The target is an HPr family phosphocarrier protein from an unclassified Microbacterium, and the sequence shown may be one domain of it. The binding site is mostly helical, with a little neighbouring loop and strand. The binder is a nanobody (VHH) of 116 residues.

Target sequence: MMQRRVRITTGHGAHARPVAELARLALGHSRPIILTTERGERVDLTSILAVMDLGLNEGETVVLETAPSATAGAVLDAMADVLAPSQRPR

Starting nanobody: QVQLVESGGGLVQPGGRLRLSCAASGFTSKIYQMQWYRQSPGTERELVAAIRIRDGSTDYGDSVKGRFTISRDNAKTTVYLEMNSLKPEDTATYYCSAITPRGFYWGRGTQVTVSS

A model of the two together, with the target as the first chain:
Amino acid sequence: MMQRRVRITTGHGAHARPVAELARLALGHSRPIILTTERGERVDLTSILAVMDLGLNEGETVVLETAPSATAGAVLDAMADVLAPSQRPR
Amino acid sequence: QVQLVESGGGLVQPGGRLRLSCAASGFTSKIYQMQWYRQSPGTERELVAAIRIRDGSTDYGDSVKGRFTISRDNAKTTVYLEMNSLKPEDTATYYCSAITPRGFYWGRGTQVTVSS
Repeated sequence: MMQRRVRITTGHGAHARPVAELARLALGHSRPIILTTERGERVDLTSILAVMDLGLNEGETVVLETAPSATAGAVLDAMADVLAPSQRPR
Repeated sequence: QVQLVESGGGLVQPGGRLRLSCAASGFTSKIYQMQWYRQSPGTERELVAAIRIRDGSTDYGDSVKGRFTISRDNAKTTVYLEMNSLKPEDTATYYCSAITPRGFYWGRGTQVTVSS
């Protein structure tokens, strides 16, 4: 499994725009992408309702994971920028 | 606004070659990767080739390895697909795609037909 750990820096965890952007990235990706919260909640990022229900909070660390594929690394990098904009990529 | 424009498709004989181009314009956010997909009627879209923009690393679908080469132009956000030793099975609509923080973007596609 390929993983990316992200500390959320956007102050709008329940904001529809970041959630919609994550879902759009997840729908464009051919494999499931699972987000896990610090509370142990796990959701498939293609489910907008499930992601909205998480209530993602600023300062929280989440783990994104997906099976290796030709688009996995780029999608996880893009999702990290959605959740933590203006950060330097690793 | 945001556009991916493919060009270079056409009709070619088996064993021939083509070069596809995809020009990206209007993007205000970072592009992480660009890729080519293809689709024939009645089939699912399949990955052909991908290139990470940061480091230039590439990946290829099994059916095109050794025949196709993806590359990029650093001065522009343009990617190319060199297609050699073309086979009738390569006949498809070829789509350029880009991954950004705002999602996957897709071009309109360019037709490649390999036939005698």

All structures and outcomes here are computed predictions, not laboratory measurements. Residues are numbered sequentially along each chain, not by an antibody scheme. Every edit is to the binder, and each design is built on and compared with the parent, the best design so far.

At the start, the binder's three variable loops, CDR1, CDR2 and CDR3, gather around the target's stretch from Ala70 to Asp81. CDR3 also reaches the target's Gly28 and His29.

Q: In the model, do glutamine 33 to valine and proline 101 to phenylalanine tighten or loosen the complex?

A: They loosen the modelled complex greatly. In the parent, Gln33 in CDR1 hydrogen-bonds to the backbone of the target's Ala70 and rests on Ala74, while Pro101 in CDR3 only grazes the target. Valine cannot make that side-chain bond, and phenylalanine adds bulk. The design has no reliable placement on the target, and either edit could be responsible.

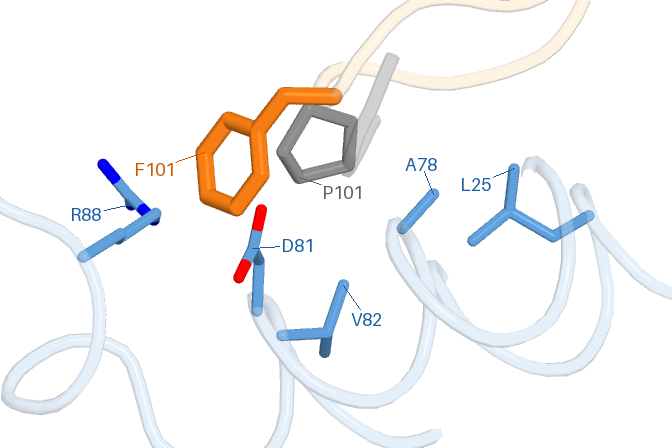
Proline 101 to phenylalanine near the target's Leu25, Ala78, Asp81 and Val82, with the old side chain gray, the new one orange and target residues blue. Only one of the repeated predictions is pictured each time, with dashes for its possible hydrogen bonds; a bond that most other predictions lack is treated as absent in the text.

Q: Is there any predicted benefit from glutamine 33 to threonine and arginine 102 to glutamate?

A: None; the pair is a large predicted liability. The parent's Arg102, in CDR3, lies near the target's Arg17, so reversing its charge looks attractive on paper. Threonine, though, may be too short to replace Gln33 at the target's Ala70. The model finds no convincing complex, leaving the two effects unseparated.

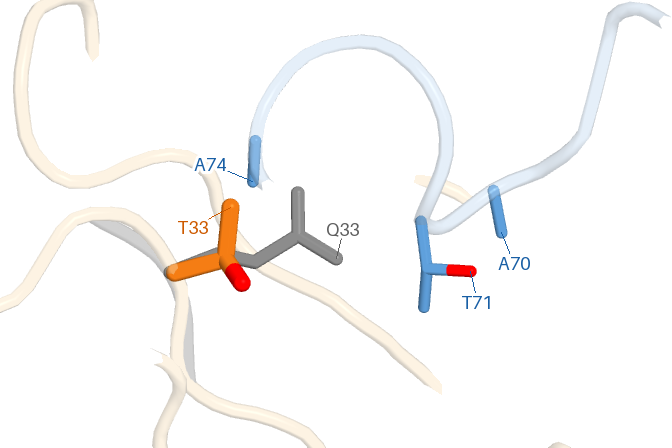
Glutamine 33 to threonine, laid onto the parent's pose, with the target's Ala70, Thr71 and Ala74.

Q: Is predicted binding lost, kept or gained with glutamine 35 to histidine and glycine 103 to valine?

A: Predicted binding declines sharply. The binder's Gln35 (CDR1) and Gly103 (CDR3) only brush the target's Thr71 and Leu25, respectively, so lost contacts explain little. Valine may restrict a loop shape that glycine allows, but with no dependable structure this is a guess.

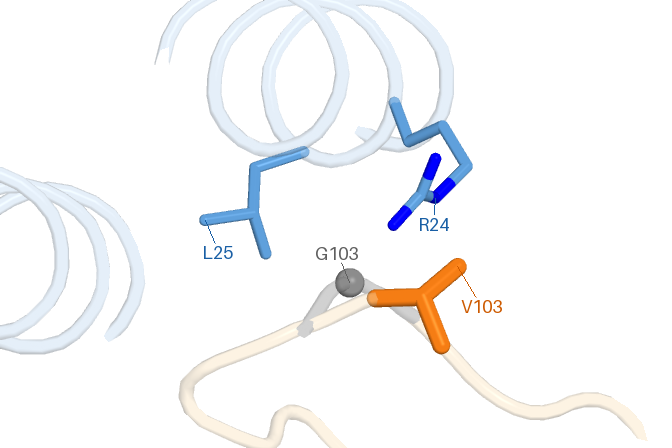
Glycine 103 to valine beside the target's Arg24 and Leu25.

Q: Weaker or stronger in the model: the binder with lysine 30 to arginine and aspartate 59 to alanine?

A: Stronger, by prediction, and this design becomes the parent. In CDR2, Ala59 lies against the target's Ala70 as aspartate did, now pairing two nonpolar groups. In CDR1, Lys30 had no consistent contact, whereas Arg30 approaches the target's Arg88. Like charges usually repel, so that contact does not explain the gain.

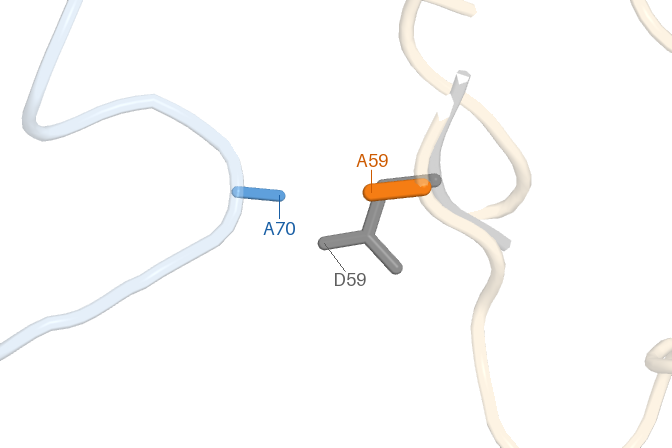
Aspartate 59 to alanine next to the target's Ala70.

Q: Does arginine 30 to lysine give better predicted affinity than the parent has?

A: No, poorer predicted affinity. Lys30 moves away from the target's Arg88 and just skims Pro89, and the binder's Pro101 loses a contact the parent has with the target's Asp81. Since Ala59 stays, this reversal shows that arginine itself helps at position 30, although the reason is unclear. Arg30 is retained.

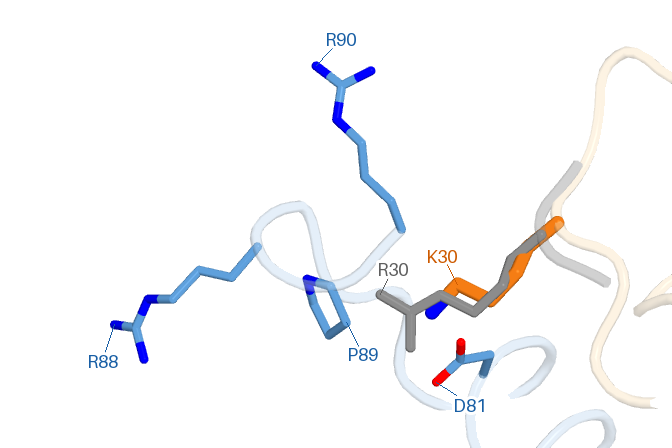
Arginine 30 to lysine with the target's Asp81, Arg88, Pro89 and Arg90.

Q: What's the likely effect of arginine 52 to valine and threonine 100 to serine?

A: Likely a large loss in binding. Arg52 in CDR2 lies over the target's Ala74 and forms a salt bridge with Asp77; short, uncharged valine does neither. Ser100 in CDR3 grazes the target's Leu25 and Ala78 just as threonine did. The binder's Ala59 and Pro101 also lose contacts. The missing salt bridge is the likeliest cause, though it is not isolated.

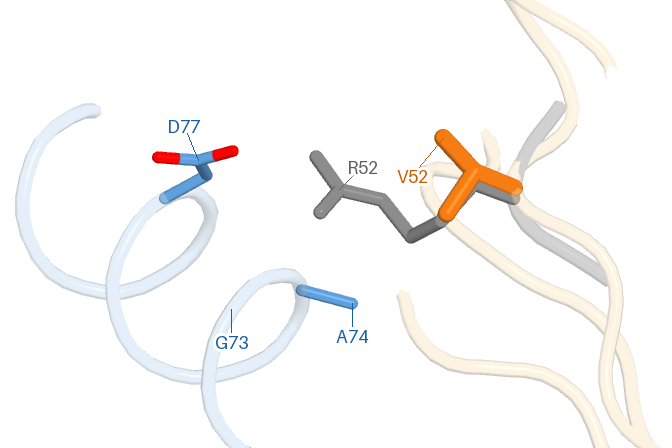
Arginine 52 to valine facing the target's Gly73, Ala74 and Asp77.

Q: In the model, do tyrosine 32 to asparagine and alanine 50 to tryptophan tighten or loosen the complex?

A: They loosen the modelled complex markedly. Tyr32 in CDR1 covers the target's Ala74, Asp77, Ala78 and Asp81 and hydrogen-bonds to Asp81. Asparagine offers much less surface, while tryptophan in CDR2 could crowd the spot where Ala50 skims the target's Ala70. No trustworthy structure emerges to test either idea.

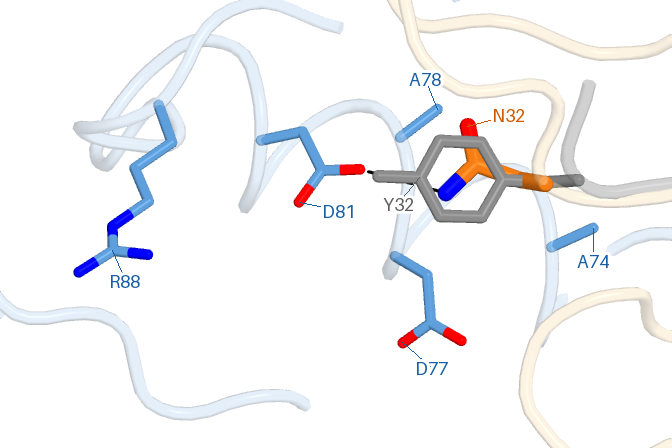
Tyrosine 32 to asparagine with the target's Ala74, Asp77, Ala78 and Asp81.

Q: Is there any predicted benefit from arginine 54 to aspartate?

A: Yes, a predicted benefit, and this design becomes the parent. Neither residue at this CDR2 position makes lasting contact with the target. The only new feature is that the binder's Arg52 comes near the target's Arg4, a like charge. Aspartate may ease the local build-up of positive charge, but the contacts do not account for the gain.

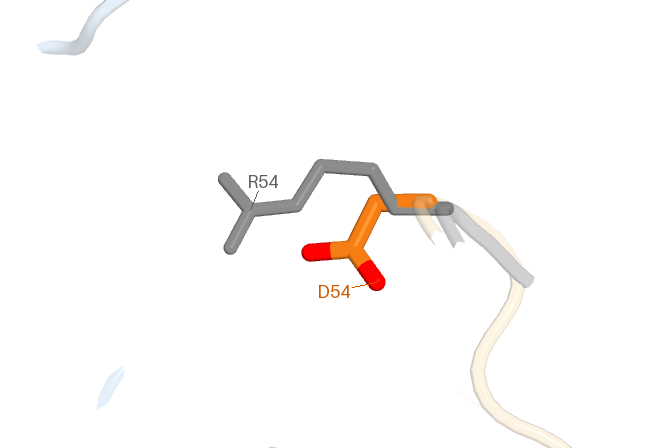
Arginine 54 to aspartate, with no target residue close enough to be drawn.

Q: Is predicted binding lost, kept or gained with tyrosine 32 to histidine and glutamine 33 to glutamate?

A: Predicted binding falls steeply. The binder docks differently: His32 keeps none of tyrosine's contacts, and Glu33 leaves the target's Ala70 to hydrogen-bond with Ser47 and the backbone of Ile48 and Leu49. A smaller ring and a new negative charge may suit the original site poorly, and the new bonds evidently do not compensate.

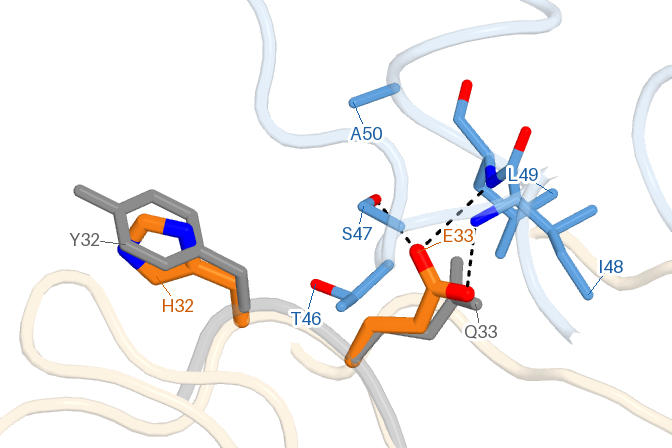
Glutamine 33 to glutamate and tyrosine 32 to histidine, with the old binder laid onto the new pose, near the target's Ser47, Ile48 and Leu49.

Q: Weaker or stronger in the model: the binder with isoleucine 99 to leucine?

A: Much weaker, by prediction. Ile99 in CDR3 fits against the target's Thr71, Ala74 and Val75, and leucine keeps only the last two. Farther along the loop, Pro101 loses the target's Asp81 and Arg102 loses a backbone hydrogen bond with the target's Arg24. The two side chains are isomers, so branching appears to matter, perhaps for seating the whole loop.

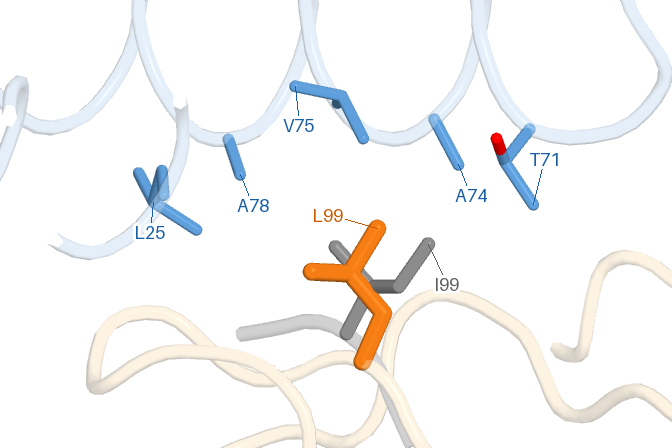
Isoleucine 99 to leucine among the target's Thr71, Ala74 and Val75.

Q: Do threonine 100 to leucine and phenylalanine 104 to glutamine give better predicted affinity than the parent has?

A: No, far poorer predicted affinity. Phe104 in CDR3 spans the target's Gly28, His29, Thr71 and Val75, while Thr100 makes only glancing contact. Flexible, polar glutamine probably replaces the ring badly, but the model cannot place this design with confidence, and leucine may share the blame.

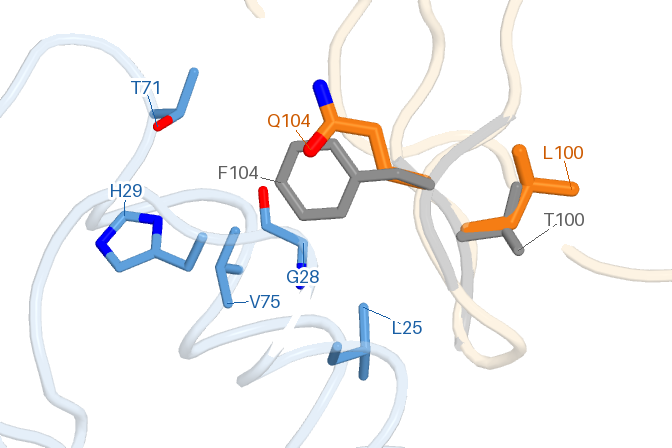
Phenylalanine 104 to glutamine and threonine 100 to leucine with the target's Leu25, Gly28, His29, Thr71 and Val75.

Q: What's the likely effect of arginine 52 to glutamate?

A: Likely a large loss in binding. Glutamate removes the like-charge pairing with the target's Arg4, but puts a negative charge where the salt bridge to Asp77 was. No credible complex forms. This single edit establishes the importance of Arg52 in the model and suggests that Asp77 outweighs Arg4.

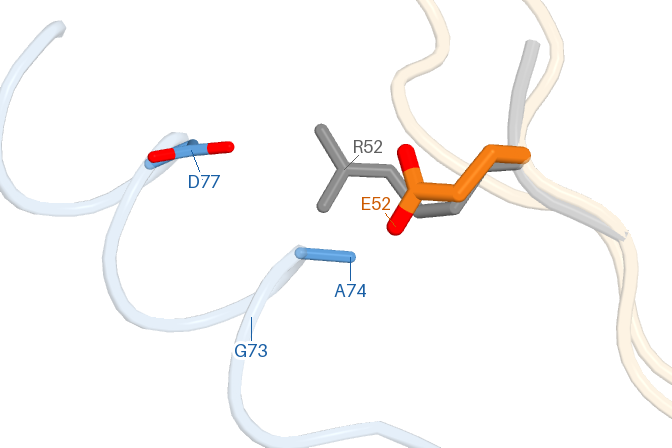
Arginine 52 to glutamate, laid onto the parent's pose, with the target's Gly73, Ala74 and Asp77.

Q: In the model, does glutamine 33 to methionine tighten or loosen the complex?

A: Neither; modelled binding is about the same, and the parent stays. Methionine gives up the backbone hydrogen bond but nestles against the target's Ala70, Thr71 and Ala74. The binder's Gln35 gains contact with Thr71, while its framework residue Leu47 loses Ala70. The bond is thus dispensable, apparently when a side chain of similar reach fills the space.

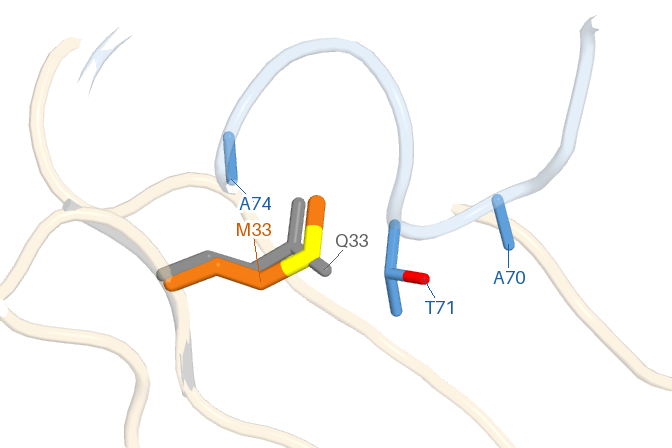
Glutamine 33 to methionine against the target's Ala70, Thr71 and Ala74.

Q: Is there any predicted benefit from threonine 100 to tryptophan and phenylalanine 104 to leucine?

A: None; they are a large predicted liability. For all its size, Trp100 still only brushes the target's Leu25 and Ala78. Leu104 keeps Gly28 but loses His29, Thr71 and Val75. This suggests that a hydrophobic side chain needs the ring's breadth here, although tryptophan may also contribute to the loss.

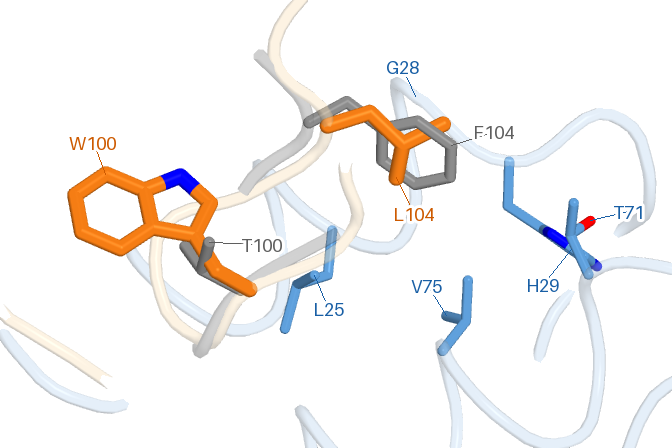
Phenylalanine 104 to leucine and threonine 100 to tryptophan with the target's Leu25, Gly28, His29, Thr71 and Val75.

Q: Is predicted binding lost, kept or gained with glutamine 33 to valine and arginine 52 to glutamine?

A: Predicted binding drops heavily. Valine lacks the reach of glutamine or methionine toward the target's Ala70, and Gln52 has no charge to pair with Asp77. Both original residues also touch the target's Ala74. The binder's position is too uncertain to divide the loss between the edits.

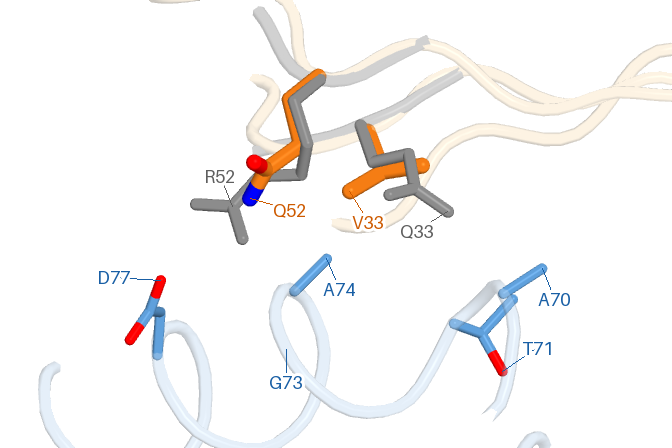
Arginine 52 to glutamine and glutamine 33 to valine, laid onto the parent's pose, with the target's Ala70, Ala74 and Asp77.

Q: Weaker or stronger in the model: the binder with phenylalanine 104 to glutamate?

A: Weaker, by prediction. Glu104 hardly reaches the target's Gly28 and leaves His29, Thr71 and Val75 behind, while the binder's Leu47 slips off Ala70. A charged group probably suits this uncharged patch poorly. The loss is smaller than in the paired designs with glutamine or leucine here, hinting that their edits at position 100 also cost something.

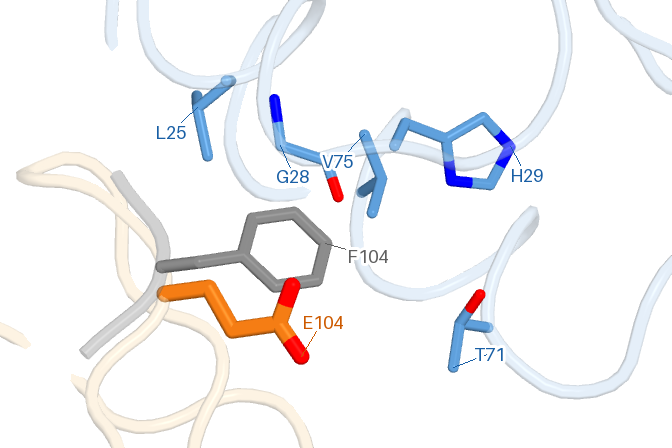
Phenylalanine 104 to glutamate near the target's Gly28, His29, Thr71 and Val75.

Q: Do tyrosine 32 to phenylalanine and proline 101 to arginine give better predicted affinity than the parent has?

A: Yes, better predicted affinity, and both edits are kept. Phe32 stays against the target's Asp77, Ala78 and Asp81, without tyrosine's hydrogen bond or its contact with Ala74. Where Pro101 simply rested on Asp81, Arg101 forms salt bridges with the target's Glu21 and Asp81 and lies against Val82. These bridges plausibly drive the gain, but neither edit is tested alone.

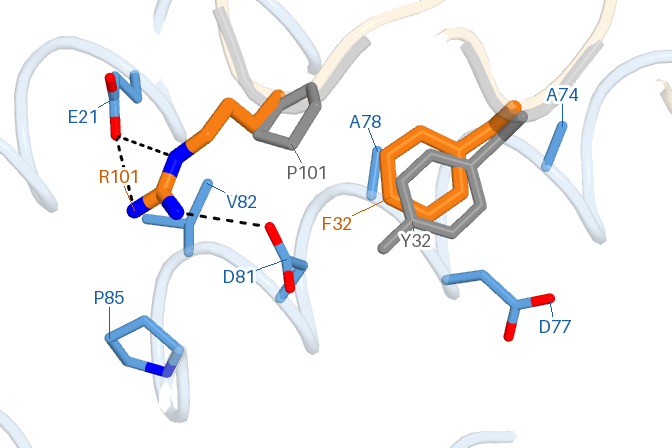
Tyrosine 32 to phenylalanine and proline 101 to arginine with the target's Glu21, Asp77, Ala78, Asp81 and Val82.

This last design is the best overall. It carries Arg30, Phe32, Asp54, Ala59 and Arg101, has a confidently modelled interface, and is predicted to bind far better than the starting nanobody.

Final nanobody: QVQLVESGGGLVQPGGRLRLSCAASGFTSRIFQMQWYRQSPGTERELVAAIRIDDGSTAYGDSVKGRFTISRDNAKTTVYLEMNSLKPEDTATYYCSAITRRGFYWGRGTQVTVSS

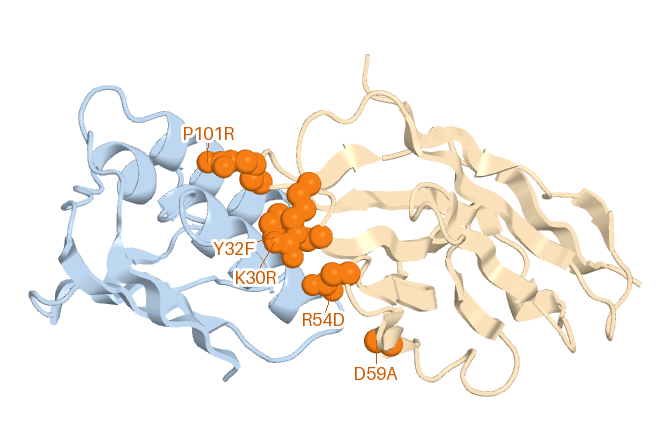
The whole final complex, with the target pale blue, the binder pale orange and the side chains that differ from the start as orange spheres.

For this target, the predictions favor a close fit over its small, uncharged residues, with positive charges reaching the acidic ones alongside. The binder's Ile99 and Phe104 cover the patch around the target's Thr71 and Val75. Position 32 does well with a phenylalanine or tyrosine ring over Ala78, and position 33 with a long, neutral side chain, glutamine or methionine, by Ala70 and Ala74. Arg52 pairs with the target's Asp77, and Arg101 with Glu21 and Asp81. At the edges, the predictions favor Arg30 and Asp54 for reasons the contacts leave open, while Ala59 is carried along without a test of its own.

The predictions argue against leucine at binder position 99 and glutamate at 52 or 104. Less certainly, since these edits come in pairs, they discourage neutral residues at 52, smaller side chains at 32, short or acidic ones at 33, and replacing Thr100. A nearby like charge is not enough reason to remove an arginine, as positions 30 and 52 both show.